Scientist: One exposed phenylalanine on a helix stands out on this target, the bacterial enzyme 5-(carboxyamino)imidazole ribonucleotide synthase. An 82-residue minibinder is docked over it. Here are the two chains.
Target sequence: MAVMVARNAKGEVRCYPVVEMVFDERANICDMVIAPARIEKEIEEQAKKIAIKSIEALDGVGIFGVEMFLSKNKVLVNEIAPRPHNSGHYTIEACLTCQFEQHVRAITGLPLGSTKLLSPAVMVNLLGEERCQGHSTIEGLNKALSISGLSFHFYGKKVTRPFRKMGHVTILDENLERAIAKAKKVKDFLKVKAR
Starting binder: MFDFDNLTIIFVKDKDDEVVFVLKVTPDKIEQTAIDDDGEEEDITVPRKDMTRAEVLRVLTQLLMNFSQLDLDENAVLVVVR

Backbone model:
């Protein structure tokens, strides 16, 4: 699980939705982020409360990615990233105020924006193919762009190598399970390869 | 009290203490230097004269988003300097 938290110097705090992080076992890298997390309401409230308390205890200013795990119905903090975080890229399309604007607002003393989730979302990292190294190419882009609700982000890296983060897609859908199904399809055909 | 005229944002790669991103805001311009995970440097300069605060916010958001998508190593640390 993960939660983005923003805090400014005046002590104003905004908490983003709790998300699921799905990891690729081959490289131990985040594969997908699912917003909102499919968890019990009590666990969600515990996660948000712990995340906010963690940033307040650090006297943190800015945007923070709080990674957490669930052990026997207890939420535990794993890591805190004092920066914009991969688990928050879904906020670009899915939240009223994205994590990057929120960070700028927080560090400059502007009022914090709403963290409201406008749509269920699934973010998929685009990793370089396992057996590909060299000048990057993208396969399946036309097919991916035909999926309703998909936004494509390519990072413009000239060279790919196995498991390098080359971009991401975010899929919005009113039905979360449909967004997940679309994300799994995209993973099957949208590939970053070498030529 | 903060304003945009004296903002510097730096990301440091903690493995080598190497600066990989500098975003500097002055009254006249917004400057970015970024280094990706292959060592490729990108420099961007945006004229700022007559920008509103909302326009500056939008530009800073876009530049930060672009850099974060290029290479926020999981070990990168943000430093804000005024």
How does the starting design meet that phenylalanine?

Colleague: It is the target's F100, and four residues on the binder's first helix rest against it: T61, L64, M65 and S68. Further along that helix, L57 and L60 reach the target's V104, and L57 also touches E101 and L110. Elsewhere, binder loop residues D37 and D38 form salt bridges with a basic patch on the target: K157, R161 and R164 for D37, the two arginines for D38. Structures and binding outcomes alike come from computation here; nothing has been measured.

Scientist: The first round is M65Q + S68F. Is predicted binding to the target diminished in this variant?

Colleague: M65 touches the target's I92 and F100, and S68 touches F100. No, predicted binding is undiminished, but it isn't improved either, so the starting design remains the incumbent. Q65 keeps both of M65's contacts, while F68 spreads over the target's R83, P84 and F100. D37 loses its salt bridge with R161 and L64 its contact with F100, which may offset what the larger aromatic ring gains.

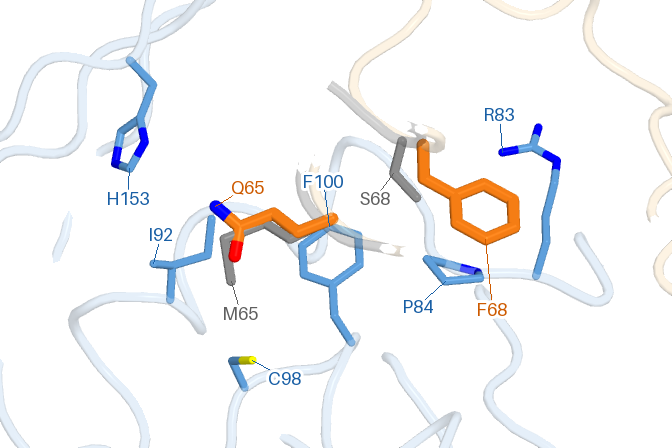
M65Q + S68F beside the target's R83, P84, I92, C98, F100 and H153, with the old side chains gray, the new ones orange and the target's residues blue. Throughout, dashed lines are the polar contacts of just the one model drawn; the text goes by what most predictions agree on, which may be fewer bonds.

Scientist: Next is D37M + L57Q + T61F + M65Y. What is its impact on predicted binding strength?

Colleague: D37 pairs with the target's K157, R161 and R164; L57 touches E101, V104 and L110; T61 touches F100 and E101; M65 touches I92 and F100. Predicted binding strength drops by a large margin, and the incumbent stays. The model finds no reliable placement, so there are no new contacts to read. Losing a negative charge and a greasy side chain together plausibly hurts, but four mutations at once leave the blame shared.

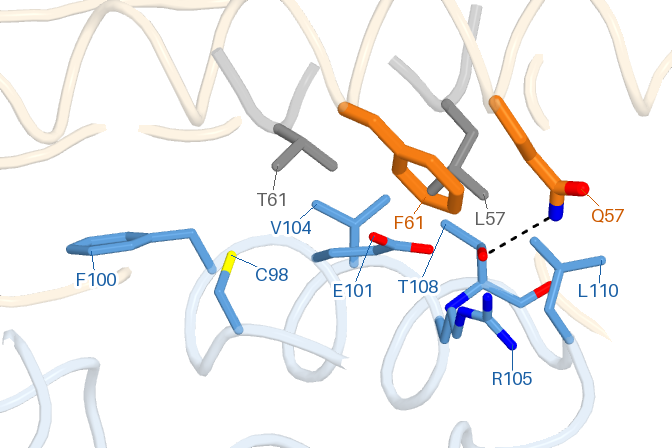
L57Q and T61F from this round, near the target's C98, F100, E101, V104, R105, T108 and L110.

Scientist: Then F2Y + L57K, still on the starting design. Could it cost the binder some of its predicted grip?

Colleague: F2 rests on the target's T108, and L57 on E101, V104 and L110. Yes, the predicted grip loosens, so the incumbent holds. Y2 only grazes T108. K57 gains a salt bridge with the target's E101 but loses V104 and sits close to R105, another positive charge. That repulsion may contribute, though F2Y changes alongside it. F4 picks up a contact with L110, evidently not enough to compensate.

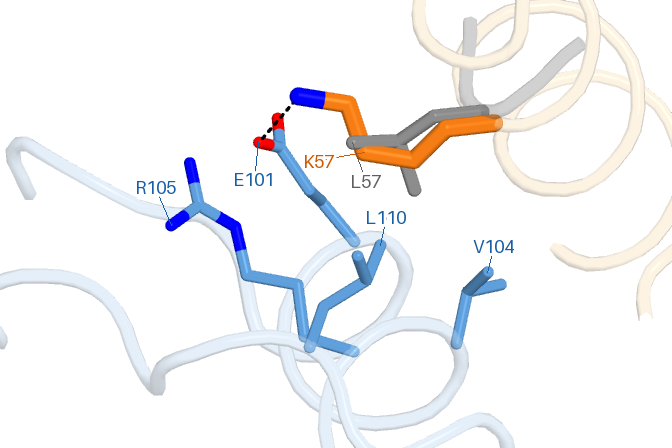
L57K near the target's E101, V104, R105 and L110.

Scientist: The next round is F11Y + T61S + L64F + S68D. Is this variant predicted to bind less well than the incumbent?

Colleague: F11 touches the target's R83, T61 touches F100 and E101, L64 touches F100 and H103, and S68 touches F100. No, it is predicted to bind just as well, and the incumbent is kept. F64 reaches further than leucine, adding V104 and I107. Y11 hydrogen-bonds to H103, and D68 to H89. S61 keeps only E101. A larger greasy side chain seems to be accommodated at 64, but the group result can't isolate its value.

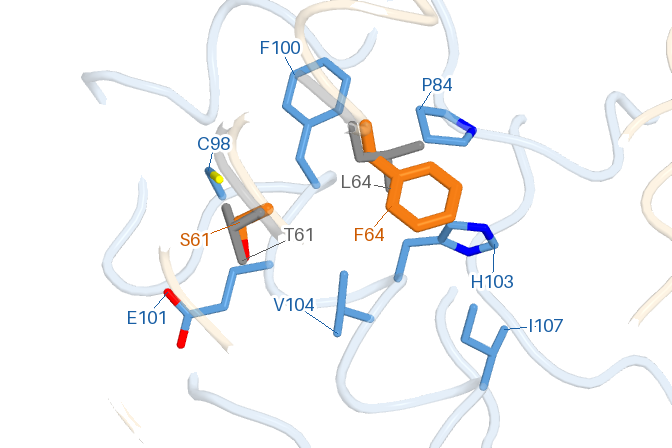
L64F and T61S near the target's P84, C98, F100, E101, H103, V104 and I107.

Scientist: F4P + Q69F follows. Is it a predicted upgrade over the incumbent?

Colleague: F4 rests on the target's T108 and Q69 on Y155. No, it's a sideways move by prediction, and the starting design carries on. P4 has no lasting contact with the target, whereas F69 covers H89, Y155 and H168. The broad aromatic surface at 69 may make up for what is lost at 4.

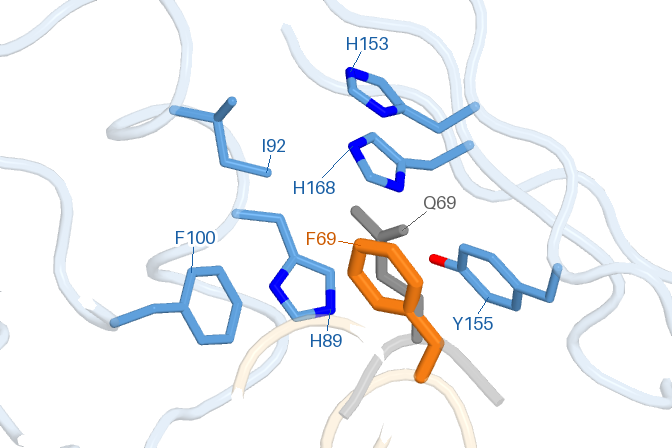
Q69F near the target's H89, I92, F100, H153, Y155 and H168.

Scientist: Now F11N + D38E + A76M + V80T. Is predicted binding diminished?

Colleague: F11 touches the target's R83, D38 forms salt bridges with R161 and R164, A76 just grazes R83, and V80 touches I107. No, predicted binding is undiminished, and the incumbent stays. E38 keeps both salt bridges, as expected when the charge is preserved. N11, M76 and T80 make no lasting contact, but neighbors fill in: I10 reaches I107, V77 reaches R83 and V79 reaches H103.

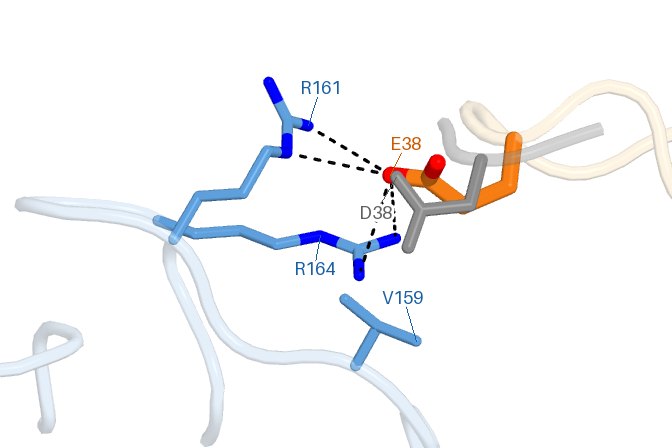
D38E near the target's V159, R161 and R164.

Scientist: L57D + L64E puts two acids on the helix. What is the impact on predicted binding strength?

Colleague: L57 touches the target's E101, V104 and L110, and L64 touches F100 and H103. Predicted binding strength falls sharply, so the incumbent is unchanged. Again the model gives no trustworthy pose. Charged side chains replacing greasy ones against a largely greasy surface is a reasonable explanation, but the two mutations aren't separated.

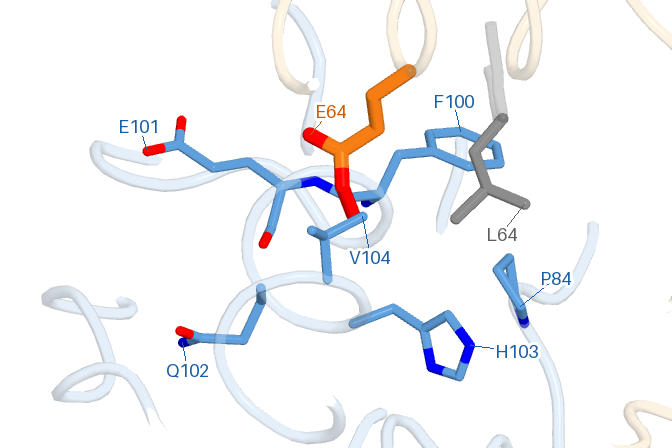
L64E near the target's P84, F100, E101, Q102, H103 and V104.

Scientist: With F2Q + D38Y, one acid leaves the basic patch. Could that cost the binder some of its predicted grip?

Colleague: F2 rests on the target's T108, and D38 pairs with R161 and R164. No, the predicted grip stays as before, and so does the incumbent. Y38 lies against K158 instead, Q2 only brushes T108, and D37 loses its salt bridges with K157 and R161. In return, F4 touches L110 and the backbone of D73 hydrogen-bonds to R83. Those gains may balance the lost charge pairs.

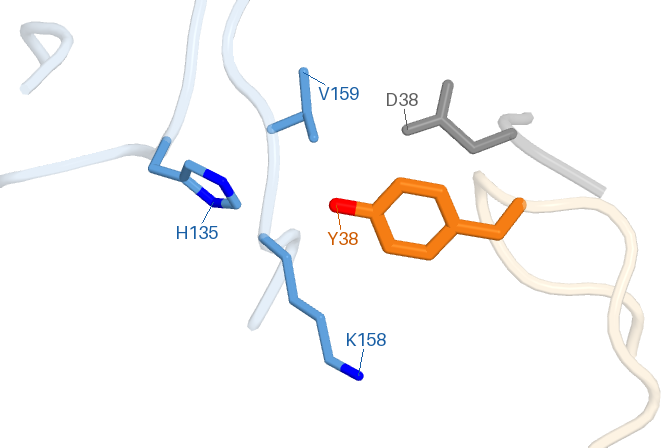
D38Y near the target's H135, K158 and V159, with the old binder laid onto the new pose.

Scientist: Next, F2M + D38E + L64Q + L70V. Is it predicted to bind less well than the incumbent?

Colleague: F2 touches the target's T108, D38 pairs with R161 and R164, L64 touches F100 and H103, and L70 skims K157. Yes, it is predicted to bind less well, and the starting design remains. M2 keeps T108 and V70 settles on K157, but E38 loses its salt bridges, D37 loses R161, and Q64 makes only glancing contacts. Glutamine's polarity suits a greasy spot poorly, a plausible factor but not an isolated one.

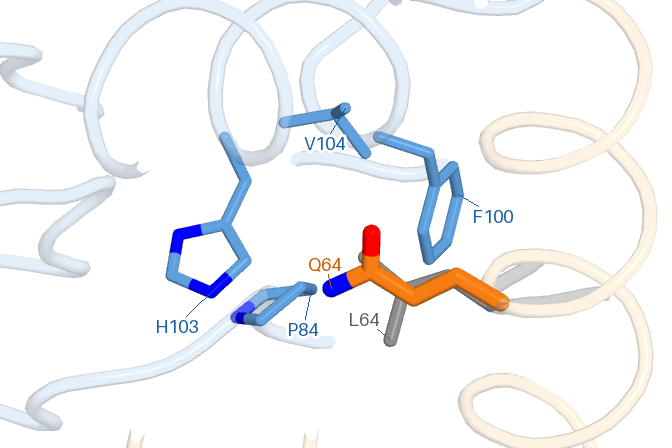
L64Q near the target's P84, F100, H103 and V104.

Scientist: Then L57D + L64F + Q69M + A76Y. Is it a predicted upgrade?

Colleague: L57 touches the target's E101, V104 and L110; L64 touches F100 and H103; Q69 touches Y155; A76 grazes R83. No, it's a steep downgrade by prediction, and the incumbent stands. No dependable pose emerges. L57D is the mutation shared with the earlier two-acid round, and an acid near the target's E101 would face like charge. That makes it a suspect, not a proven cause.

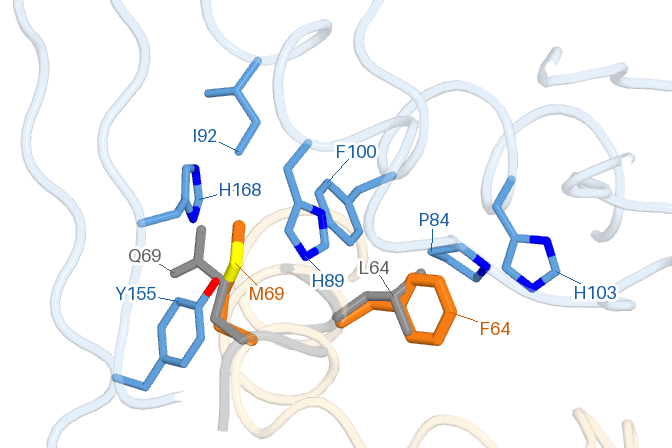
Q69M and L64F near the target's P84, H89, I92, F100, H103, Y155 and H168.

Scientist: What about D37E + S68P + Q69F + L70R? Is predicted binding diminished?

Colleague: D37 pairs with the target's K157, R161 and R164, S68 touches F100, Q69 touches Y155, and L70 skims K157. No, predicted binding is undiminished, and the incumbent is retained. E37 keeps its salt bridges with K157 and R164, consistent with its unchanged charge. P68 loses contact, but F69 covers P84 and F100, R70 rests on Y155, and D73's backbone hydrogen-bonds to R83.

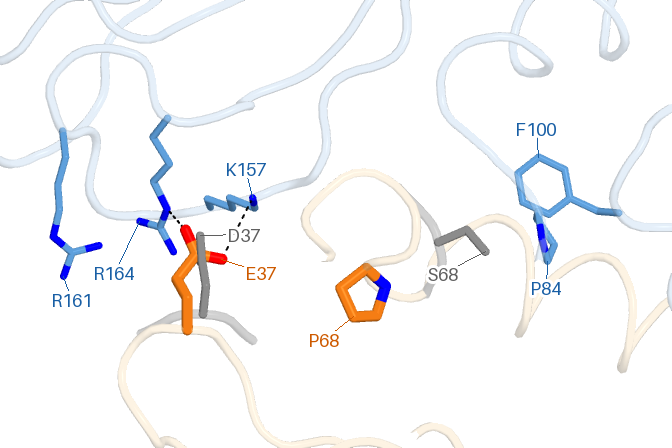
D37E and S68P near the target's P84, F100, K157, R161 and R164.

Scientist: F2W + L72I is next. What is its impact on predicted binding strength?

Colleague: F2 rests on the target's T108, and L72 barely reaches R83. Predicted binding strength is unaffected, so the starting design is still the incumbent. W2 keeps the T108 contact, as another large aromatic can, and I72 has no lasting contact. Little changes at the interface.

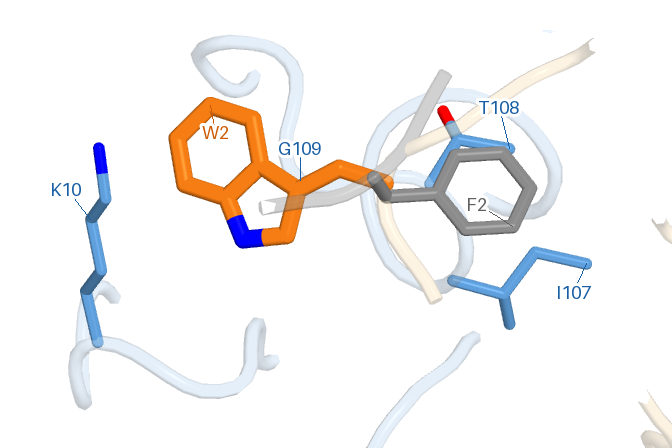
F2W near the target's K10, I107, T108 and G109.

Scientist: M65Q + S68F returns, now joined by L70P + L78Y. Could this cost the binder some of its predicted grip?

Colleague: M65 touches the target's I92 and F100, S68 touches F100, L70 skims K157, and L78 touches H103. No, the predicted grip tightens, and this variant becomes the incumbent. Q65 and F68 make the same contacts as in the first round. P70 now rests on Y155 and K157, the backbone of Q69 hydrogen-bonds to H89 and Y155, and D71 pairs with R83. Y78 has no lasting contact, and D37 loses R161. The first pair alone is neutral, so the gain depends on adding L70P and L78Y. Proline's rigidity may help hold the loop, but the two aren't tested apart.

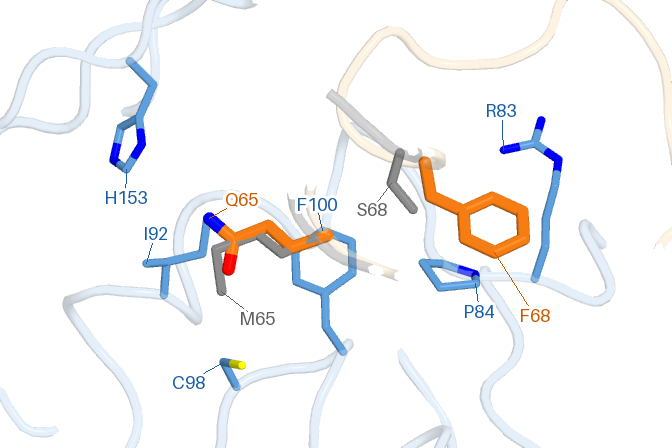
S68F and M65Q near the target's R83, P84, I92, C98, F100 and H153.

Scientist: On that new incumbent, D37E + Q69F. Is it predicted to bind less well?

Colleague: D37 now pairs with the target's K157 and R164. Q69 touches F100 and Y155, and its backbone hydrogen-bonds to H89 and Y155. Yes, it is predicted to bind less well, and the incumbent stays. E37 keeps both salt bridges. F69 touches H89, I92, F100, Y155 and H168, but the backbone hydrogen bonds are gone. Their loss is a likely reason, since the wider aromatic contact doesn't rescue the variant.

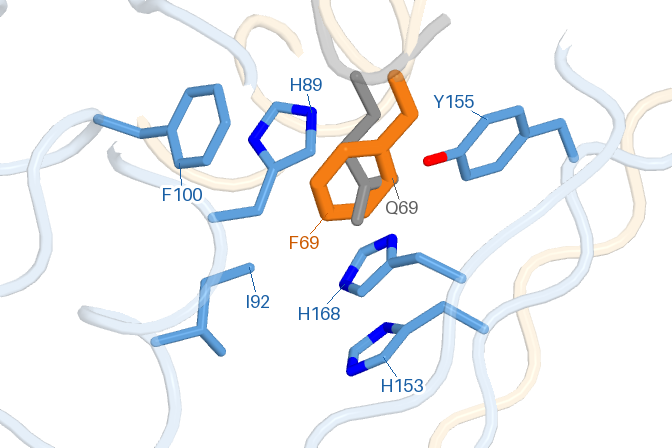
Q69F near the target's H89, I92, F100, H153, Y155 and H168.

Scientist: And D3S + Q69E on the same incumbent? Is it a predicted upgrade?

Colleague: D3 has no lasting contact, and Q69 is as just described. No, it's a sideways move by prediction, so the incumbent is kept. E69 retains both backbone hydrogen bonds, adds one to the target's H153, and touches H89, Y155 and H168. D71 also gains N86. Keeping the backbone bonds fits the unchanged result, though the extra contacts bring no visible benefit.

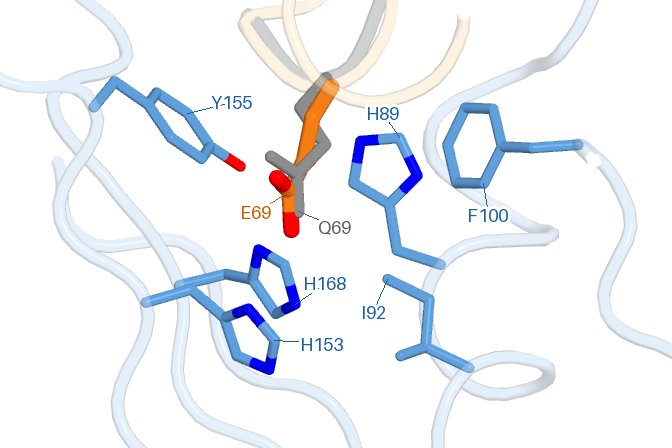
Q69E near the target's H89, I92, F100, H153, Y155 and H168.

Scientist: Then F11Y + I30F, again on the incumbent. Is predicted binding diminished?

Colleague: F11 only grazes the target's R83, and I30 touches nothing there. No, predicted binding is enhanced, and this variant becomes the incumbent. Neither new side chain contacts the target. Instead, F4 gains a backbone-to-backbone hydrogen bond with T108, I10 takes over from I9 at I107, and Q69 reaches H89. The contacts don't show how the mutations cause this; a subtle shift in the binder is possible.

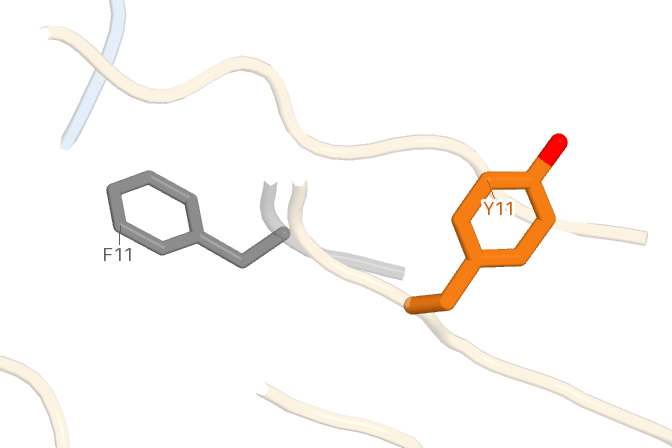
F11Y with the old binder laid onto the new pose; no target residue is close enough to be drawn.

Scientist: So where does the design end up?

Colleague: That last variant is the overall best, predicted to be far better than the start. It carries F11Y, I30F, M65Q, S68F, L70P and L78Y.
Final binder: MFDFDNLTIIYVKDKDDEVVFVLKVTPDKFEQTAIDDDGEEEDITVPRKDMTRAEVLRVLTQLLQNFFQPDLDENAVYVVVR

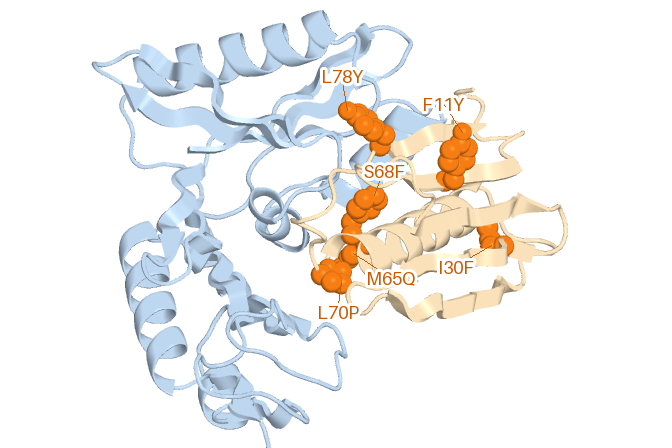
The whole final complex, target pale blue and binder pale orange, with the side chains that differ from the start as orange spheres.

Scientist: What does this target want from a binder?

Colleague: The predictions favor a greasy helix face over the target's F100, E101, V104 and L110. Leucine at binder position 57 looks most important: every round replacing it, with Q, K or D, fares worse, though always with other mutations. Position 64 accepts leucine and, in one neutral round, phenylalanine, which also appears in a losing round alongside L57D; Q and E appear only in losing rounds. At 68, phenylalanine covers R83, P84 and F100, but its benefit shows only in company.

Around H89 and Y155, the predictions favor keeping the backbone hydrogen bonds at 69, with Q or E there. Phenylalanine is neutral there in the starting background but part of a loss in the improved one. Proline at 70 accompanies the first gain, with its share unresolved.

For the basic patch of K157, R161, R164 and K165, acids suit the loops. D37 and D38 pair with it, and in the final model D71 and D73 both reach K165. Glutamate at 37 preserves much of that pairing, while D38Y is tolerated in one round, so no single salt bridge looks indispensable. Position 2 is forgiving, with Q and W both appearing in neutral rounds. The main things to avoid are polar or charged replacements at 57 and 64, and trading the backbone bonds at 69 for more aromatic surface.